The target is a FimD/PapC C-terminal domain-containing protein from Acinetobacter ursingii, possibly just one domain of it. Its binding site is a patch of beta strands and neighbouring loops, where hydrophobic and polar side chains lie close together.

Target sequence: MPLGAEVVDEQGNIIGMVGQSGQLYVRAENRQGRLKVQWGEQNDQQCYVAYHIDDEALKQPLIRFEQTCQMEQAK

Starting binder, an 86-residue helical miniprotein: PSEQERRKRAVQKMYFQFAMLLDELIENIGVDPEKFEEAKKKFEELLKEYEKNKDGAGLPEEEMEEHEKLIGEVKEVIAKGEAANS

Modelled complex:
Amino acid sequence: MPLGAEVVDEQGNIIGMVGQSGQLYVRAENRQGRLKVQWGEQNDQQCYVAYHIDDEALKQPLIRFEQTCQMEQAK
Amino acid sequence: PSEQERRKRAVQKMYFQFAMLLDELIENIGVDPEKFEEAKKKFEELLKEYEKNKDGAGLPEEEMEEHEKLIGEVKEVIAKGEAANS
Repeated sequence: MPLGAEVVDEQGNIIGMVGQSGQLYVRAENRQGRLKVQWGEQNDQQCYVAYHIDDEALKQPLIRFEQTCQMEQAK
Repeated sequence: PSEQERRKRAVQKMYFQFAMLLDELIENIGVDPEKFEEAKKKFEELLKEYEKNKDGAGLPEEEMEEHEKLIGEVKEVIAKGEAANS
């Protein structure tokens, strides 16, 4: 996933972004979930990140984490 | 998409751009003055774009307050880094 790729919700709101070294900057409201990372409209221009964060991280308005992004849509 | 929707998305994106610049500034205090100064200049340009777009974005006040808090944090780090060089 390239630098500056957008993390989007189902409504198209930008709720995160990809930083350097594959870091994700995200506004998360839940302890776990799946994020869509997108930098284009084609299937090879999007991927998904599963995340799990603890309750202490949820107290922050912005969460920074490193995760591998998967091109699979079935998960 | 409407002009307001375009501004909303731009401002939502800028929040994360500010956060990235904050980290870049912190990382380079006392380490790489050229990278610190470059990140400072990027922040100043981004702030100009934010000011142009924030009033027309239609974002909730609570979300805009989080933008302002983050911007304040960046300014504080810049001042700290500049004081370290003087």

Every structure and binding outcome here comes from computation, not experiment. Each variant carries several binder substitutions and is compared with the reference, the best design so far, which changes only when a variant beats it.

## R9Y and F16I

In the binder's first helix, Arg9 grazes target Ile14, while Phe16 lies against target residues 14 to 17, Tyr25, Val26, Arg27 and Leu62. Introduce R9Y and F16I and what you get is a predicted decline in binding. The complex cannot be modelled reliably, so the new contacts are unknown. Isoleucine may cover this broad patch less well than a flat ring.

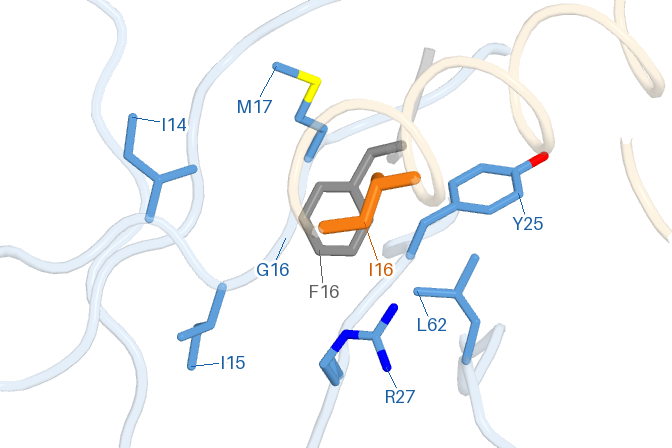
F16I near target Met17, Tyr25 and Leu62, with the old side chain gray, the new one orange and target residues blue. The close-ups each come from a single predicted structure, whose polar contacts are dashed; the text goes by what most predictions agree on, which may be fewer bonds.

## K13D and F16L

Binder Lys13 forms a salt bridge with target Glu6 and rests on Met17; it changes along with Phe16. Predicted binding by the K13D/F16L variant trails the reference by a wide margin. Again, no dependable pose emerges. Aspartate could be repelled by Glu6, and leucine offers less surface than phenylalanine.

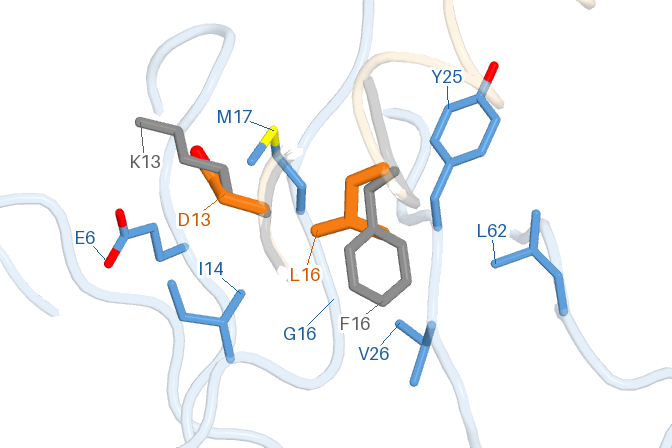
K13D and F16L laid onto the earlier pose, near target Glu6, Met17 and Tyr25.

## R9Q and F16W

The lightly engaged Arg9 and closely surrounded Phe16 of the binder now become glutamine and tryptophan. Our model estimates that this sharply diminishes binding. The binder's placement is uncertain. Tryptophan may be too bulky, suggesting that aromatic character alone is insufficient, although R9Q could contribute.

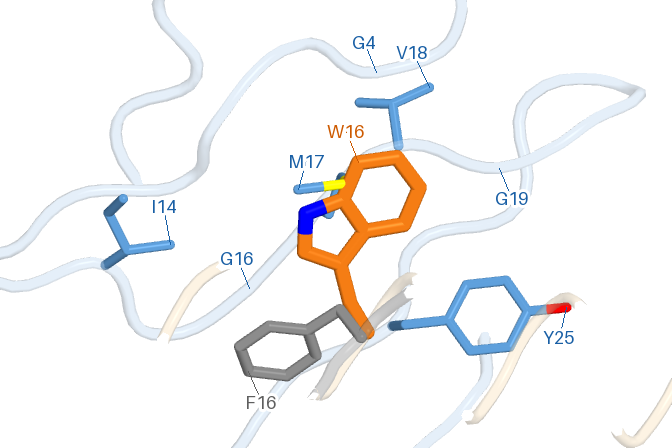
F16W laid onto the earlier pose, near target Ile14, Met17 and Tyr25.

## K8R and E66D

Binder Lys8 hydrogen-bonds to target Asn13, while Glu66, in the third helix, only brushes target Arg27 and Pro61. Make K8R and E66D and predicted binding improves, giving a new reference.

Arg8 keeps the hydrogen bond. Asp66 packs against Pro61 and forms a salt bridge with Arg27, which loses its bridge to binder Glu63. Binder Arg9 gains a hydrogen bond to the backbone of target Gly12, and binder Gln12 and Lys13 settle against target Ile14. A closer fit at both edges of the site may explain the gain.

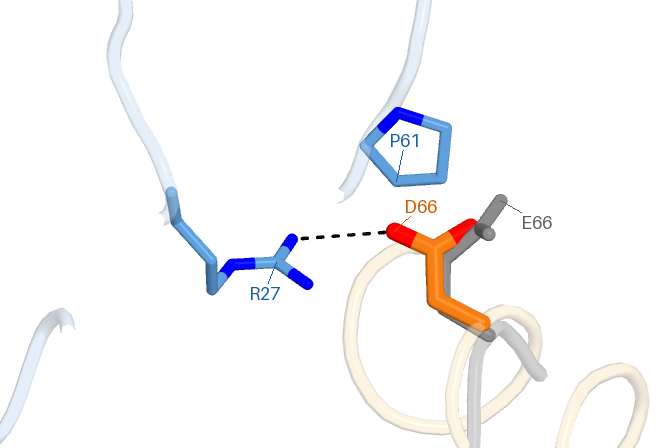
E66D beside target Arg27 and Pro61.

## F16M and D66E

Binder Phe16 still covers the central patch, and Asp66 engages target Arg27 and Pro61. The F16M/D66E variant falls behind the reference in predicted binding. Glu66 keeps both interactions, but Met16 loses target Ile14 and Val26. Poorer coverage by the flexible methionine is a plausible cause.

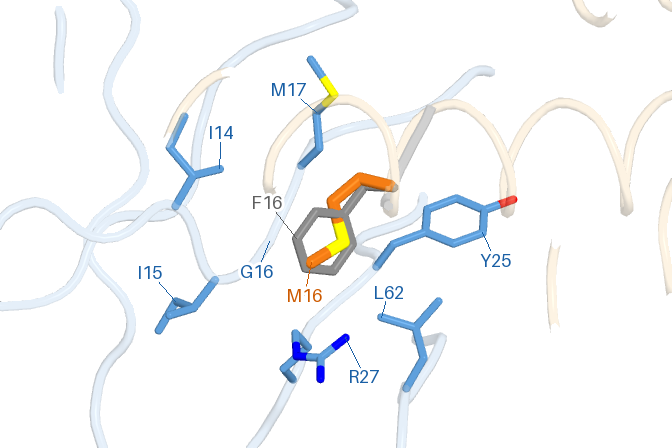
F16M among target Ile14, Met17, Tyr25 and Leu62.

## Y15Q and D23S

In the first helix, binder Tyr15 leans on target Arg27 and Leu62, while Asp23 hydrogen-bonds to target Tyr25 and pairs with Arg64. The model estimates that Y15Q with D23S greatly weakens binding.

Gln15 hydrogen-bonds to Arg27 and still touches Leu62, but Ser23, short and uncharged, holds neither former partner. Binder Lys13, Phe16 and Ala19 also lose some packing. Removing an acidic anchor and a ring together probably loosens the helix against the target.

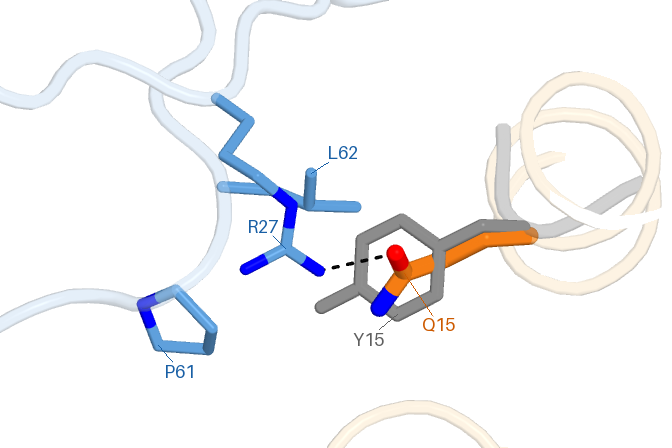
Y15Q near target Arg27, Pro61 and Leu62.

## Y15F and E51D

Binder Tyr15, against target Arg27 and Leu62, now loses only its hydroxyl; Glu51, in the second helix, has no lasting target contact. Introduce Y15F and E51D and the prediction is better binding, so both are carried forward.

Phe15 adds target Pro61, while Asp51 stays uninvolved. Binder Ala19 reaches Leu62 and Glu63 regains its bridge to Arg27, though Lys13 and Gln17 each lose a packing contact. A purely hydrophobic ring may better suit the nonpolar Pro61 and Leu62.

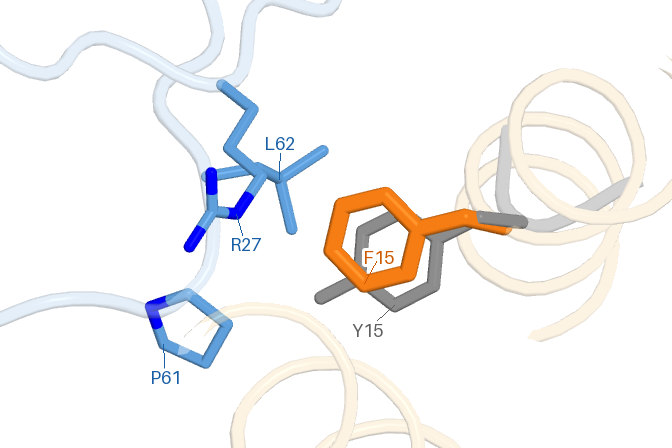
Y15F near target Arg27, Pro61 and Leu62.

## R9K and E63M

Binder Arg9 hydrogen-bonds to the target Gly12 backbone, and third-helix Glu63 packs and pairs with target Arg27. Modelled binding by the R9K/E63M variant trails the reference. Lys9 merely skims target Gly12 and Ile14, and Met63 keeps the packing without the charge. The two lost polar interactions likely outweigh small packing gains elsewhere.

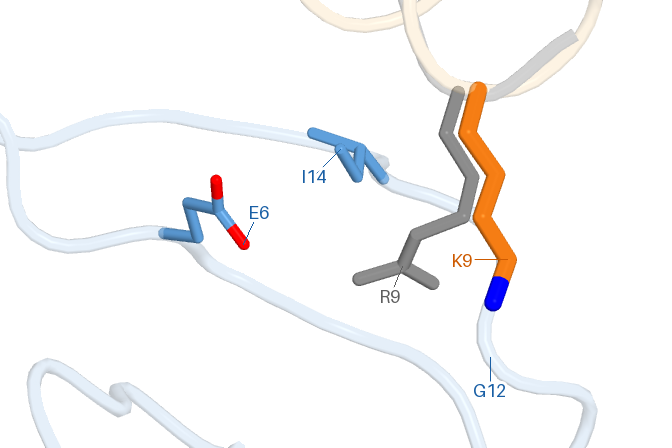
R9K near target Glu6, Gly12 and Ile14.

## E63L, D66N and K69E

On the binder's third helix, Glu63 and Asp66 both bridge to target Arg27, and Asp66 and Lys69 touch target Pro61. Our model estimates that E63L, D66N and K69E together reduce binding. Leu63 still packs against Arg27 and Asn66 hydrogen-bonds to it, but both salt bridges vanish, and Glu69 leaves Pro61. Arg27 seems to prefer a charged partner.

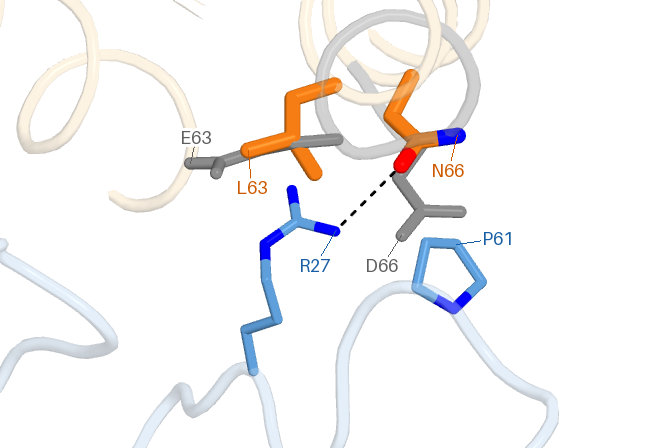
E63L and D66N beside target Arg27 and Pro61.

## F16I and M20Y

One turn beyond the central Phe16, binder Met20 lies over target Met17, Gly19 and Tyr25. Combine F16I with M20Y and expected binding drops. Tyr20 gains a hydrogen bond to the target Val18 backbone but gives up Met17. Ile16 loses target Ile14, Ile15, Val26 and Arg27, a deficit that one hydrogen bond probably cannot repay.

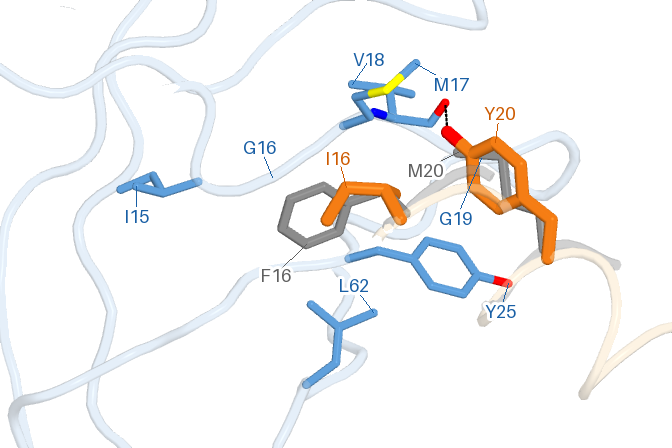
F16I and M20Y near target Met17, Val18 and Tyr25.

## D66E and H67F

Binder Asp66 engages target Arg27 and Pro61, while its neighbour His67 makes no persistent contact. Predicted binding by the D66E/H67F variant falls far below the reference.

Glu66 retains both interactions, and Phe67 hardly reaches Arg27. Farther away, binder Gln12 loses target Asn13, and Phe15 loses Pro61. The bulkier pair may shift the helices, since the local contacts do not explain so large a decline.

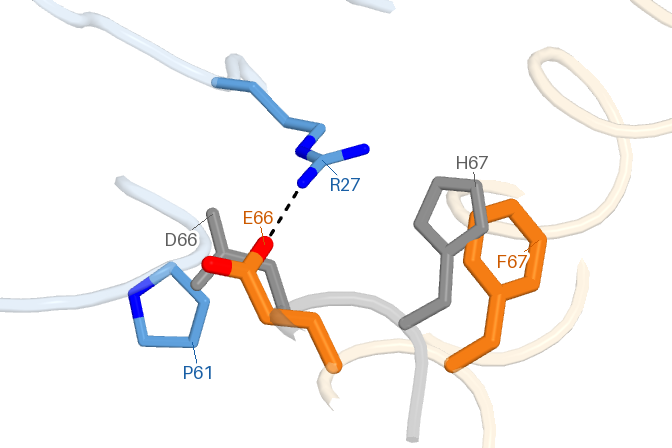
D66E and H67F near target Arg27 and Pro61.

## P1S and V11A

Neither binder Pro1, at the chain's start, nor Val11, in the first helix, makes steady target contact. The model estimates that P1S with V11A boosts binding, and this becomes the reference. Neither new residue engages the target, and binder Glu63 loses its salt bridge. The contacts do not explain the gain, though alanine generally suits helices better than valine.

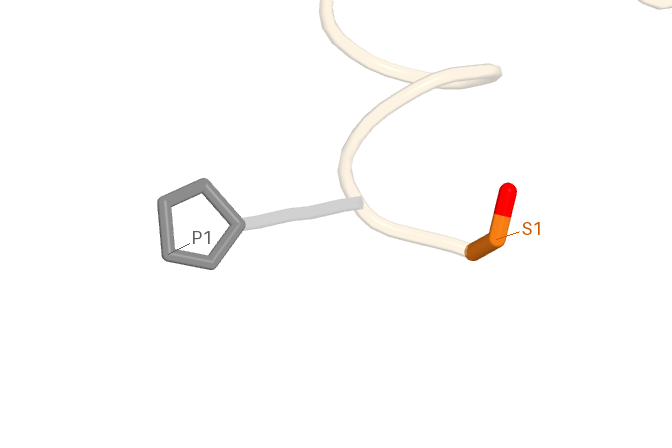
P1S, with the old binder laid onto the new pose and no target residue close enough to draw.

## Q12R and E73Q

Binder Gln12 packs against target Asn13 and Ile14, hydrogen-bonding to Asn13 and the Ile14 backbone. Glu73, in the third helix, grazes target Pro61. Introduce Q12R and E73Q and you get a steep predicted decline in binding.

Arg12 only brushes Ile14, and Gln73 makes no steady contact. Binder Arg9 and Lys13 bridge to target Glu6, but Arg8, Lys69 and Leu70 lose contacts. Glutamine's compact amide, which both donates and accepts hydrogen bonds, probably fits this loop better than arginine.

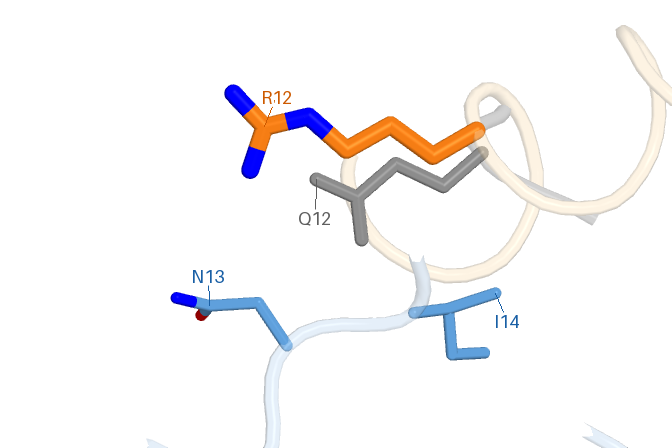
Q12R beside target Asn13 and Ile14.

## R8Y and E73D

Binder Arg8 hydrogen-bonds to target Asn13, and Glu73 sits at the fringe of target Pro61. The R8Y/E73D variant lags far behind the reference in predicted binding.

Neither replacement holds the target. Binder Gln12 loses its hydrogen bond to Asn13, and Glu63 and Lys69 lose packing, although Lys13 pairs with target Glu6. Asn13 appears to favor a flexible donor at position 8, a role both lysine and arginine fill.

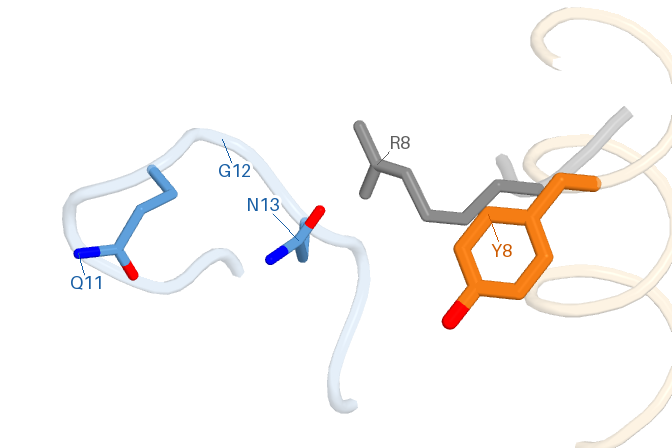
R8Y near target Gln11, Gly12 and Asn13.

## Q12D and A19Y

Binder Gln12 grips target Asn13 and Ile14, while the small Ala19 fits against target Tyr25 and Leu62. Our model estimates that Q12D with A19Y severely diminishes binding. No trustworthy pose results. Aspartate lacks glutamine's hydrogen-bond donor, and tyrosine may crowd a space suited to a methyl group; either could be responsible.

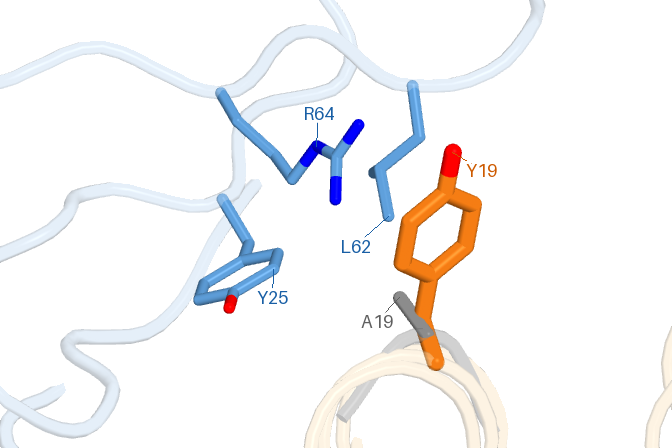
A19Y near target Tyr25, Leu62 and Arg64.

## Q12R, K69A and G72A

Binder Gln12 holds the target's Asn13 loop, Lys69 touches target Pro61, and third-helix Gly72 has no regular partner. Make Q12R, K69A and G72A and predicted binding falls sharply.

Neither alanine engages the target. Arg12 again scarcely touches target Ile14, binder Arg8 loses Asn13, and Arg9 and Lys13 pair with target Glu6. The same rearrangement with different accompanying substitutions points toward Q12R as the cause.

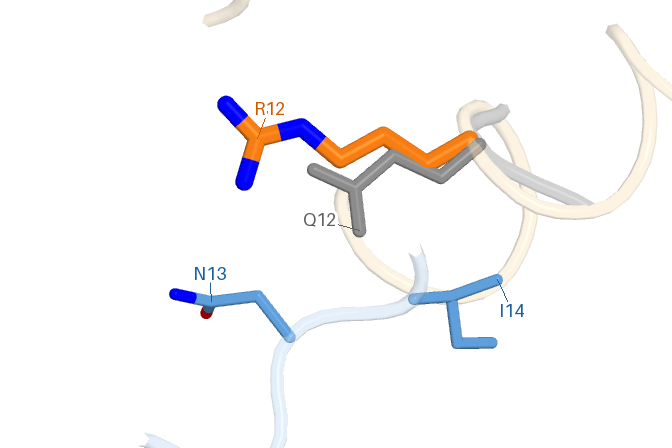
Q12R next to target Asn13 and Ile14.

## F18M, D32S and E73Q

Binder Phe18, in the first helix, and Asp32, in a loop, lack steady target contacts; Glu73 grazes target Pro61. Predicted binding by the F18M/D32S/E73Q variant surpasses the reference, and all three are kept.

Met18 and Ser32 remain uninvolved, and Gln73 stays marginal. Binder Asp66 gains packing against target Arg27 as Phe15 loses it, which hardly explains the gain. E73Q is tolerated here, casting further suspicion on its earlier companion, Q12R.

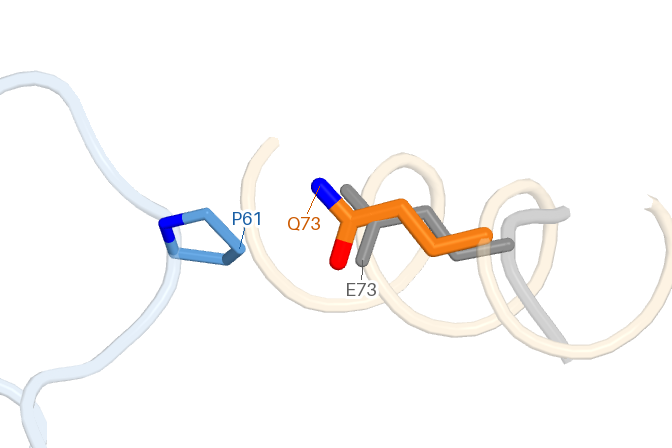
E73Q near target Pro61.

## What the target wants

This last variant is the best overall, with a confidently modelled interface and far better predicted binding than the start. It carries P1S, K8R, V11A, Y15F, F18M, D32S, E51D, E66D and E73Q.

Final binder: SSEQERRRRAAQKMFFQMAMLLDELIENIGVSPEKFEEAKKKFEELLKEYDKNKDGAGLPEEEMEDHEKLIGQVKEVIAKGEAANS

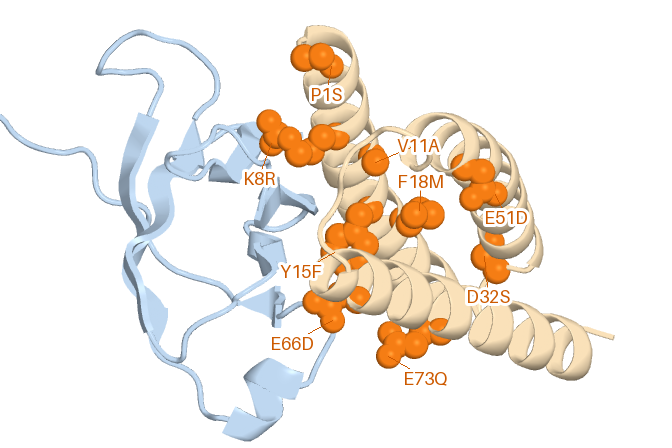
The final complex, with the target pale blue, the binder pale orange and side chains that differ from the start as orange spheres.

Because substitutions always come in groups, individual preferences remain inferences. The predictions favor a hydrophobic centre on the binder's first helix: Phe16 across the target's strands, Phe15 against target Pro61 and Leu62, a small Ala19, and Met20 over target Met17 and Tyr25.

Around that centre they favor well-placed polar groups. Binder Arg8, Arg9 and Gln12 hydrogen-bond to the target loop from Gly12 to Ile14. Binder Asp23 meets target Tyr25 and Arg64, and Asp66 pairs with target Arg27, while binder Lys69 and Leu70 rest on Pro61.

The predictions argue against replacing binder Phe16 or Gln12, putting bulky rings at positions 8 or 19, or removing the acids at 23 and 66. New salt bridges to target Glu6 do not appear to compensate for losing hold of the Asn13 loop.